A helical minibinder against a DUF6879 domain-containing protein from Nocardia

The site on this Nocardia protein mixes two kinds of chemistry. Nonpolar side chains from strands, loops and a helix lie among aspartates, arginines and exposed backbone groups. A binder has to cover the oily surface while offering partners to the polar groups it takes away from water. All structures and binding effects described here come from a model, and none has been measured.

The target sequence, which may be one domain of the protein, is: MQLLRGNPWPELFGQCKREAFHLEVRDTYAVPDESEPFRRFLDNEPDENAWFEPWGNLVRATTERGVAVTRLRIVTVPHVDYQRWLLSLTALNIEAGENVRYLPRHRADDVPSDDFWLLDDRRVAFNLTDENGKAAGASALTTDPRIADQCRRVKERLWKLATPYAEYVVDVRK

The starting binder sequence is: QTLEEVIEETRELMEDVAQQARDDEAQRMADGKEVPDDLRAENRAQLNSIKRIFDWLVRLRRKN

Predicted structure:
């Protein structure tokens, strides 16, 4: 297992040929003091989300090469404030070219304890995080076929249970 | 490569990260430099996160 520092995502995505899949299993990835955009959301302050553009540009460049960028969010219902915020932003991910699905935790069995990226079903990257889900400045990468196969099985099982974002937001309004 | 080998590699990574953090702190102290609180917190978070991955791999071994 290799430790990657800095911002590895341009290089990791640049090496993708088929798919970059992200499983998100936490309800929260920051407290308001750690994220000015999240604090603005809680305070009902206007935000143009300019901070999203570097990510959106990376995703757009990746999907324009024919690489799928897929995201599955496991969420507790009723949604905590952080997830309400992410729901309000998910249209930006979709505009950048991501396929985003949501799965309520009570409908999911055997969810991993940590988020992962699975790249081309072969490379598994873990964002290292603190106890609050805040990024810890490094990622761990492995190409072990058994870890990749387990992550692929989790992806395939959970993805088919999950609801596309456009349908999910309609369902939760009811 | 076996799951036991990956578990051992992950354990070694935990030890290497912990030792590197101690060595860096000792070198900064020897040079008369401060070790920032944010760096200490980040190093601890990295170590704890790798430990969660290790624990997951051990559980995976028990399932298989």
């Amino acid at each position: 297992m290799q430790l990657l520092r800095g911002n590895p995502w341009p290089e990791l995505f640049g090496q993708c040929k088929r798919e970059a899949f992200h499983l998100e299993v936490r309800d929260t990835y920051a407290v308001p003091d750690e994220s000015e955009p999240f604090r603005r959301f809680l305070d009902n302050e206007p935000d143009e989300n300019a901070w999203f553009e570097p990510w959106g540009n990376l995703v757009r460049a990746t999907t324009e090469r024919g690489v799928a960028v897929t995201r599955l969010r496991i969420v507790t219902v009723p949604h905590v404030d952080y997830q309400r915020w992410l729901l309000s932003l998910t249209a930006l991910n979709i505009e950048a070219g991501e396929n985003v699905r949501y799965l309520p935790r009570h409908r999911a069995d055997d969810v991993p304890s940590d988020d992962f990226w699975l790249l081309d079903d072969r490379r598994v990257a873990f964002n290292l995080t603190d106890e609050n889900g805040k990024a810890a400045g490094a990622s761990a990468l492995t190409t072990d076929p058994r870890i990749a196969d387990q992550c692929r099985r989790v992806k395939e099982r959970l993805w088919k249970l999950a609801t596309p974002y456009a349908e999910y937001v309609v369902d939760v309004r009811k | 490569q076996t799951l036991e080998e990956v578990i051992e590699e992950t354990r070694e990574l935990m030890e290497d990260v912990a030792q590197q953090a101690r060595d860096d702190e000792a070198q900064r102290m020897a040079d008369g430099k401060e070790v920032p609180d944010d760096l200490r917190a980040e190093n601890r978070a990295q170590l704890n996160s790798i430990k969660r991955i290790f624990d997951w791999l051990v559980r995976l071994r028990r399932k298989n």

The binder has 64 residues and presents two helices. Helix 1 touches target M1 and D144, while helix 2 runs from target A136 across L128 and F126 to I147 and Q150. Each trial makes substitutions in the running best, initially the starting design, and is compared with it.

Trial 1. Q46→L + I53→Q, both in helix 2, is predicted to weaken binding. In the running best, binder Q46 hydrogen-bonds to target R5 and the backbone of A136 while resting against L128, A136 and A138. Binder I53 lies on target M1 and F126. Leucine cannot make those hydrogen bonds, and glutamine brings an amide to a nonpolar patch. Either mismatch could be responsible, and the variant has no reliable pose to tell them apart.

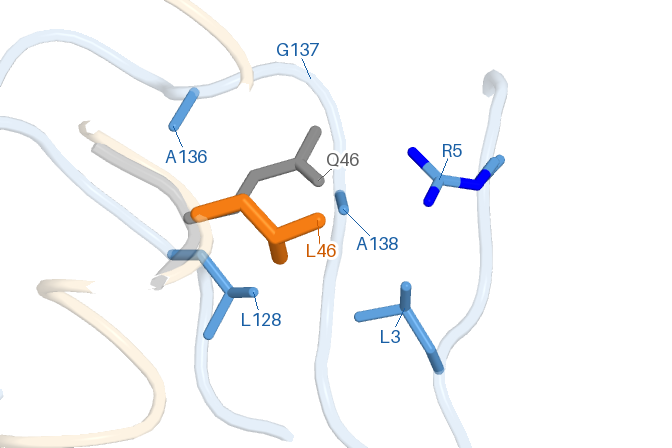
Q46→L near target R5, L128 and A136, with the variant laid onto the earlier pose, the old side chain in gray, the new one in orange and target residues in blue. Here and below, any dashes link polar atoms that lie close in one sampled model; the discussion ignores those that don't recur across predictions.

Trial 2. W56→L also lowers the predicted affinity. The tryptophan, in the later part of helix 2, lies against target F126 and I147, and with leucine the model cannot place the binder with confidence. Since both residues are hydrophobic, the breadth of the indole ring probably matters here.

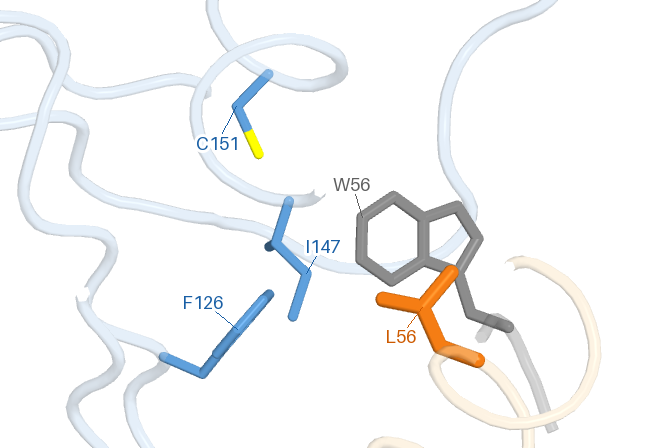
W56→L beside target F126, I147 and C151.

Trial 3. With E42→Q + A45→M, the model expects weaker binding. Early in helix 2, binder E42 rests on target A136 and binder A45 on target D130. No dependable pose emerges after the change. Methionine may be too long for a place that a methyl group fills, though this trial cannot separate that from the loss of the glutamate's charge.

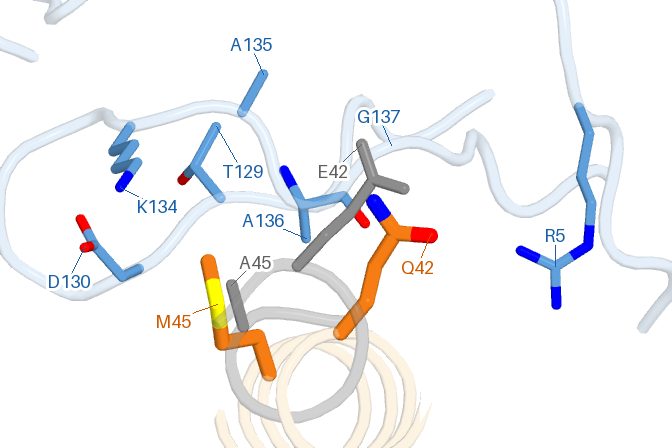
E42→Q + A45→M near target D130 and A136.

Trial 4. Q46→N is predicted to weaken binding, and the pose becomes uncertain. Asparagine keeps the amide but is one methylene shorter. It plausibly cannot reach both target R5 and the A136 backbone while covering L128, as glutamine does.

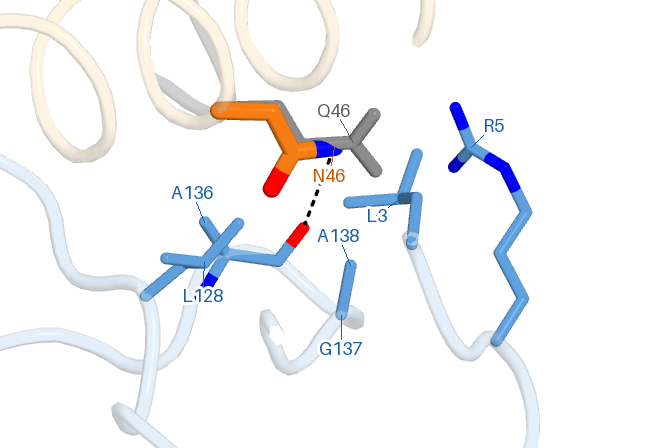
Q46→N among target R5, L128, A136 and A138.

Trial 5. L3→K + E42→N leaves predicted binding about the same. Binder L3, at the start of helix 1, only grazes target R146, and lysine finds no lasting partner. Binder N42 rests on target A136 as the glutamate did, which suggests that this contact needs no negative charge. The pose shifts: binder V6 moves from target D144 to R146, binder E9 forms a salt bridge with that arginine, binder I53 meets target D114, and binder W56 leaves target I147. These gains and losses may cancel. The starting design remains the running best.

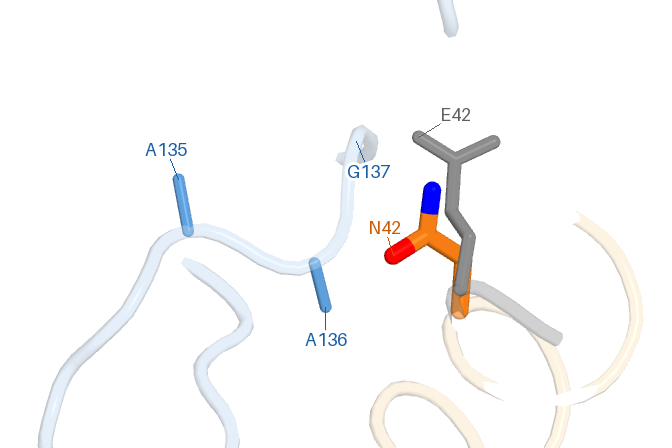
E42→N next to target A135, A136 and G137.

Trial 6. For I53→P, the prediction is weaker binding, with no well-defined pose. Proline gives up much of the side chain that covers target M1 and F126. It also lacks the backbone NH needed within a helix, so it may distort helix 2 as well.

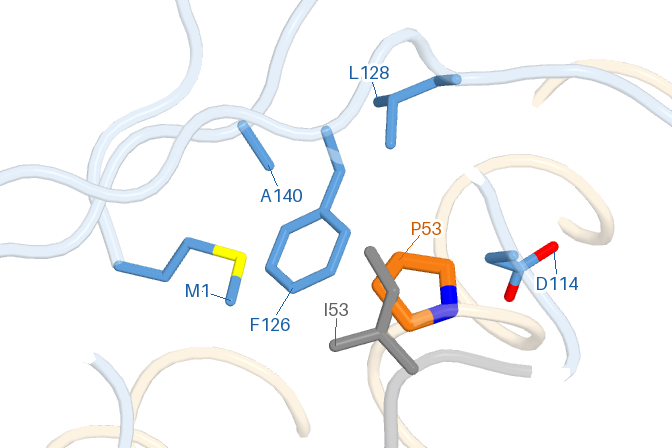
I53→P facing target M1, F126 and L128.

Trial 7. Q46→S reduces the computed affinity and leaves the binder's placement unresolved. Serine can form hydrogen bonds, but is probably too short to replace glutamine's links to target R5 and A136. Together with the asparagine and leucine variants, this suggests that the position needs both reach and a polar tip.

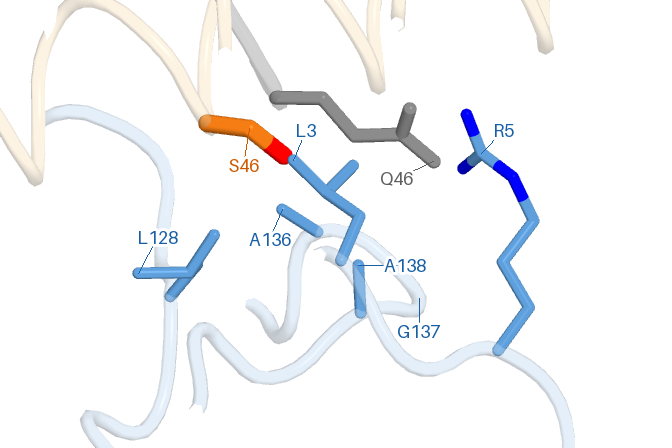
Q46→S near target R5, L128 and A136.

Trial 8. The pair L3→A + R52→F is predicted to weaken binding. Binder L3 hardly meets target R146, whereas binder R52, midway along helix 2, forms a salt bridge with target D114 and hydrogen-bonds to the side chain and backbone of T129. Phenylalanine can do none of this, and the model settles on no trustworthy pose. Loss of the arginine is the likelier cause, although it is not tested alone.

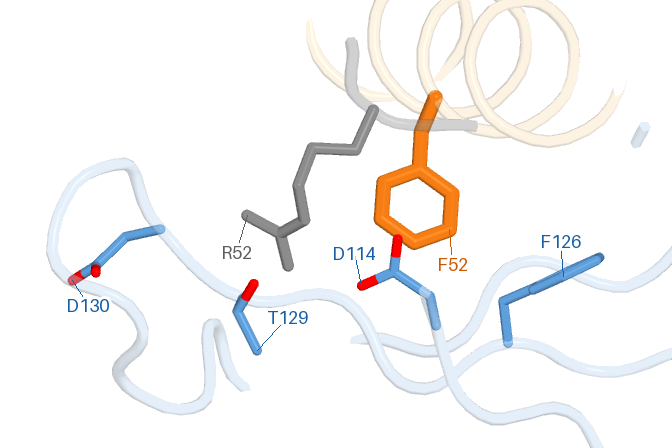
R52→F beside target D114, T129 and D130.

Trial 9. R22→K makes no appreciable difference to predicted binding. Neither side chain at this helix 1 position keeps contact with the target, and the charge is conserved. Elsewhere binder L13 gains a contact with target L3, without evident benefit. The substitution is not kept.

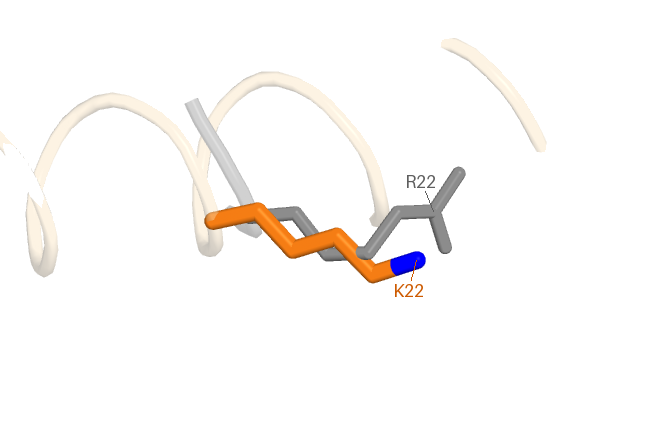
R22→K, with no target residue close enough to be drawn.

Trial 10. S49→Q is expected to weaken binding. The serine in helix 2 sits against target L128 and hydrogen-bonds to the backbone of T129. Such a close approach probably leaves too little room for glutamine, although the variant's pose is too uncertain to show it.

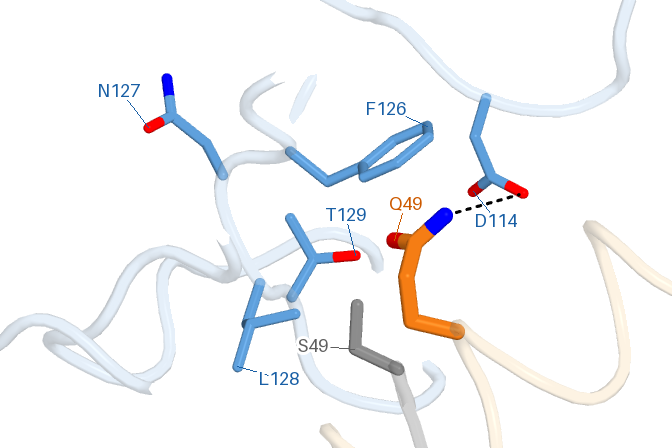
S49→Q near target D114, L128 and T129.

Trial 11. After E9→D + K63→P, modelled binding is essentially unchanged. Binder E9, in helix 1, hydrogen-bonds to the backbone of target M1, and the shorter aspartate loses that link, which therefore seems dispensable in this pose. At the end of helix 2, neither K63 nor proline holds a target contact. The starting design is still the running best.

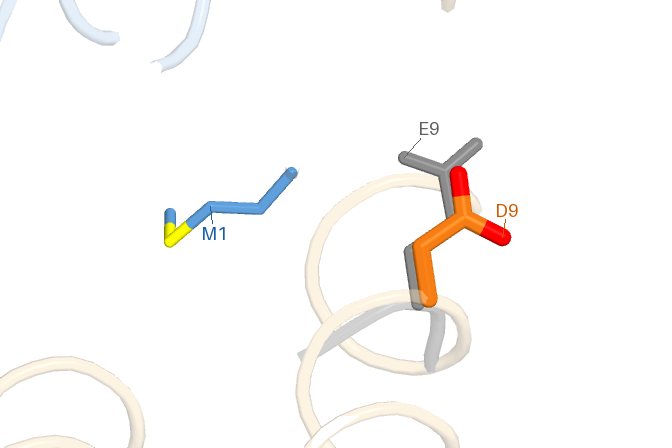
E9→D near target M1.

Trial 12. L13→M is predicted to strengthen binding. Both side chains lie against target M1 from helix 1, so the contacts alone do not explain the gain. The longer, unbranched methionine may fit that surface more closely. This variant becomes the running best.

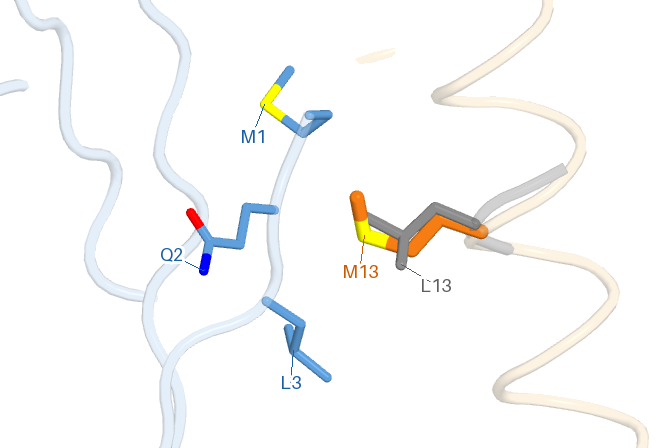
L13→M beside target M1, Q2 and L3.

Trial 13. T2→Y + R52→N lowers the predicted affinity and yields no convincing pose. Binder T2, in the loop before helix 1, only brushes target R146. Binder R52 again holds target D114 and T129, and asparagine has neither its charge nor its length. Both variants lacking this arginine fare worse in the model, which points to its importance, but each carries a second substitution.

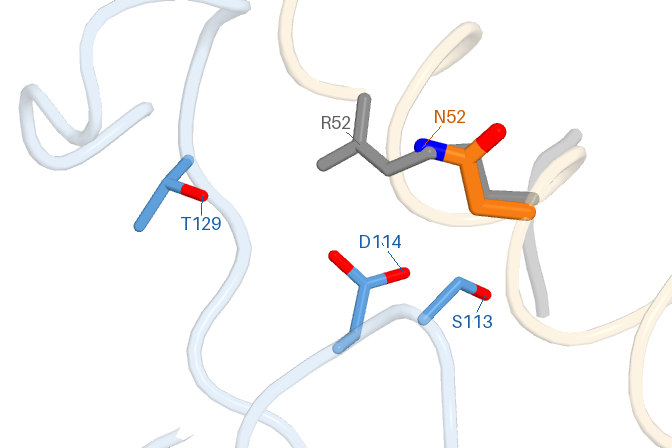
R52→N near target S113, D114 and T129.

Trial 14. M13→W is predicted to strengthen binding greatly. Where methionine touches target M1, tryptophan covers both M1 and L3 of the target and hydrogen-bonds to the M1 backbone. A broad ring carrying an NH donor appears well suited to this mixture of nonpolar side chains and exposed backbone. W13 is carried forward in the new running best.

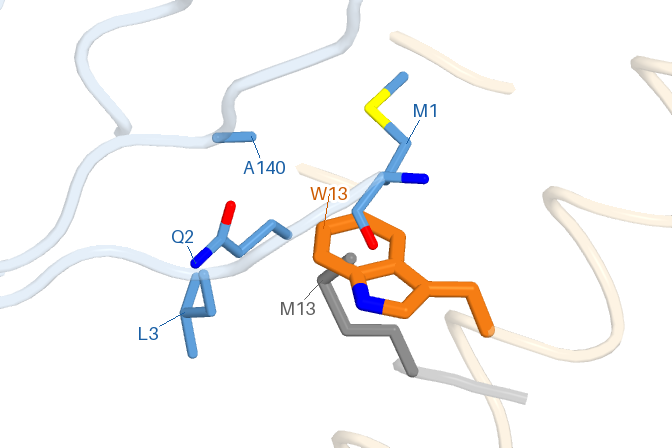
M13→W against target M1, Q2 and L3.

Trial 15. With V6→I, predicted binding weakens. Early in helix 1, both valine and isoleucine touch target D144, R146 and I147. The unchanged contacts offer no explanation, though the extra carbon may crowd a snug fit. Valine stays.

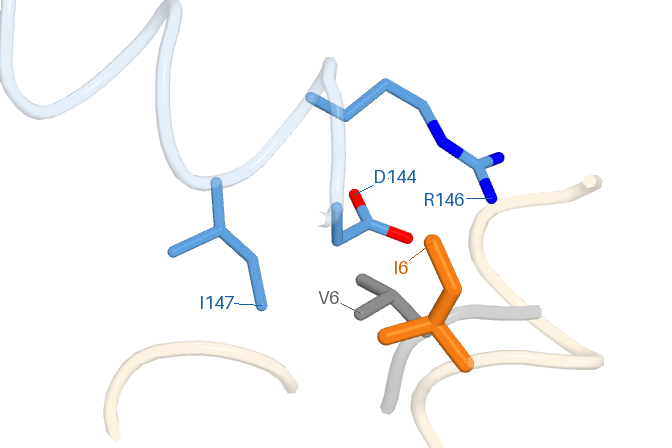
V6→I beside target D144, R146 and I147.

Trial 16. R59→M has little effect on the computed affinity. The arginine, late in helix 2, only skims target S113, and methionine makes no persistent contact. The position seems peripheral, and the running best is unchanged.

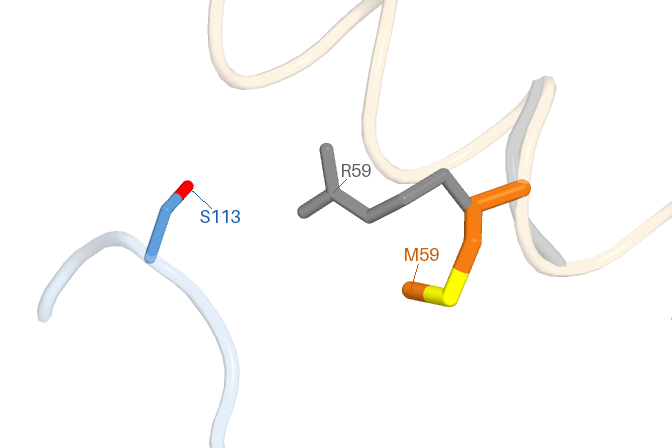
R59→M near target S113.

Trial 17. I50→W is predicted to weaken binding sharply. The isoleucine in helix 2 rests on target L128, and with tryptophan no credible pose is found. The large, rigid ring probably cannot be housed here without pushing the helix off the target or disturbing the binder's own packing.

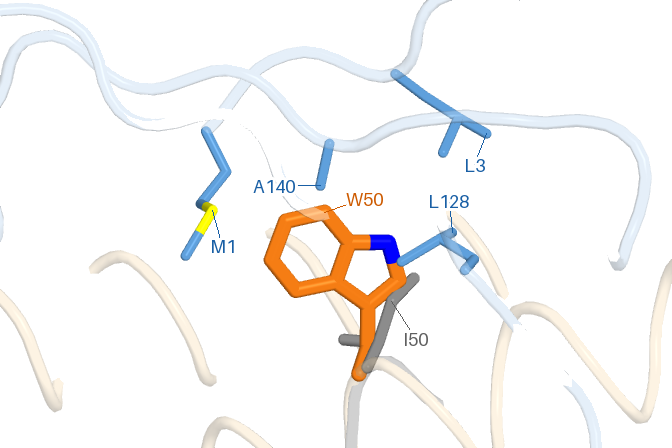
I50→W near target M1, L3 and L128, with the variant laid onto the earlier pose.

Trial 18. W13→M + R61→F is predicted to strengthen binding greatly. Near the end of helix 2, binder R61 has no stable target contact, whereas phenylalanine lies against target R146 and Q150. An aromatic face suits these flat polar groups, and it removes a positive charge near the target's arginine. The pose shifts, so that binder residue 13 gives up target M1 and L3 and, as methionine, meets D144 and I147. Binder M14 and V17 now cover target M1, and binder Q1 hydrogen-bonds to target R146. Binder E9 escapes the like charge of target D144, while binder V6 loses target I147 and binder R52 loses its bond to the target T129 side chain. This variant differs from that of trial 12 only by R61→F, so phenylalanine accounts for the predicted gain over that design. Whether methionine or tryptophan is the better companion for F61 is untested. Both substitutions are kept.

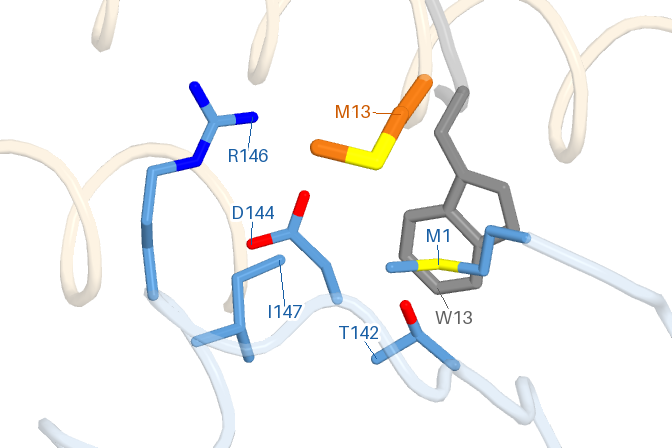
W13→M near target M1, D144 and I147, with the old binder laid onto the new pose.

The best design overall comes from trial 18 and differs from the start by L13→M + R61→F. Its interface is modelled with confidence, and it is predicted to bind far more strongly than the starting design.

Its sequence is: QTLEEVIEETREMMEDVAQQARDDEAQRMADGKEVPDDLRAENRAQLNSIKRIFDWLVRLFRKN

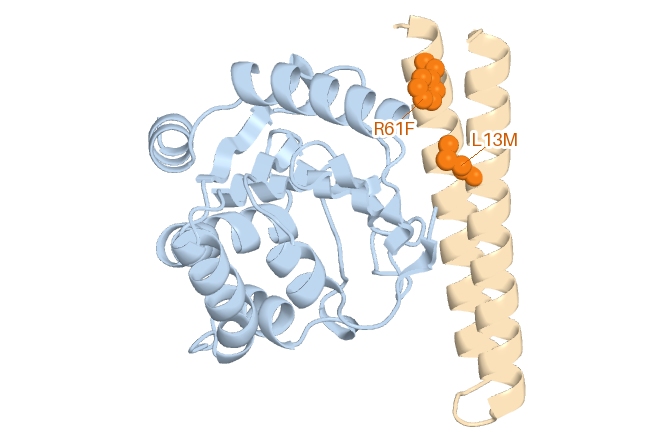
The whole final complex, with the target in pale blue, the binder in pale orange and the side chains that differ from the start as orange spheres.

The predictions favor a binder whose second helix matches the target in both size and polarity. On the nonpolar surface, they favor binder I50 on target L128, I53 and L57 on target F126, and the broad ring of W56 among target P112, F116, F126, C151 and V154. Along the polar loops, they favor a long amide at binder 46 for the target A136 backbone, a small hydroxyl at 49 for the target T129 backbone and, less certainly, arginine at 52 for target D114. An aromatic ring at binder 61, against target R146 and Q150, brings a large predicted gain.

On helix 1, the model prefers valine to isoleucine at position 6 and a large hydrophobic residue at 13: tryptophan against target M1 and L3 in the earlier pose, or methionine against target D144 and I147 when F61 is present. Binder positions 22 and 59 appear indifferent to the substitutions tried. The predictions argue against shortening Q46, shrinking W56, placing proline at 53, and adding bulk at 49 or 50, where the binder already lies close to target L128.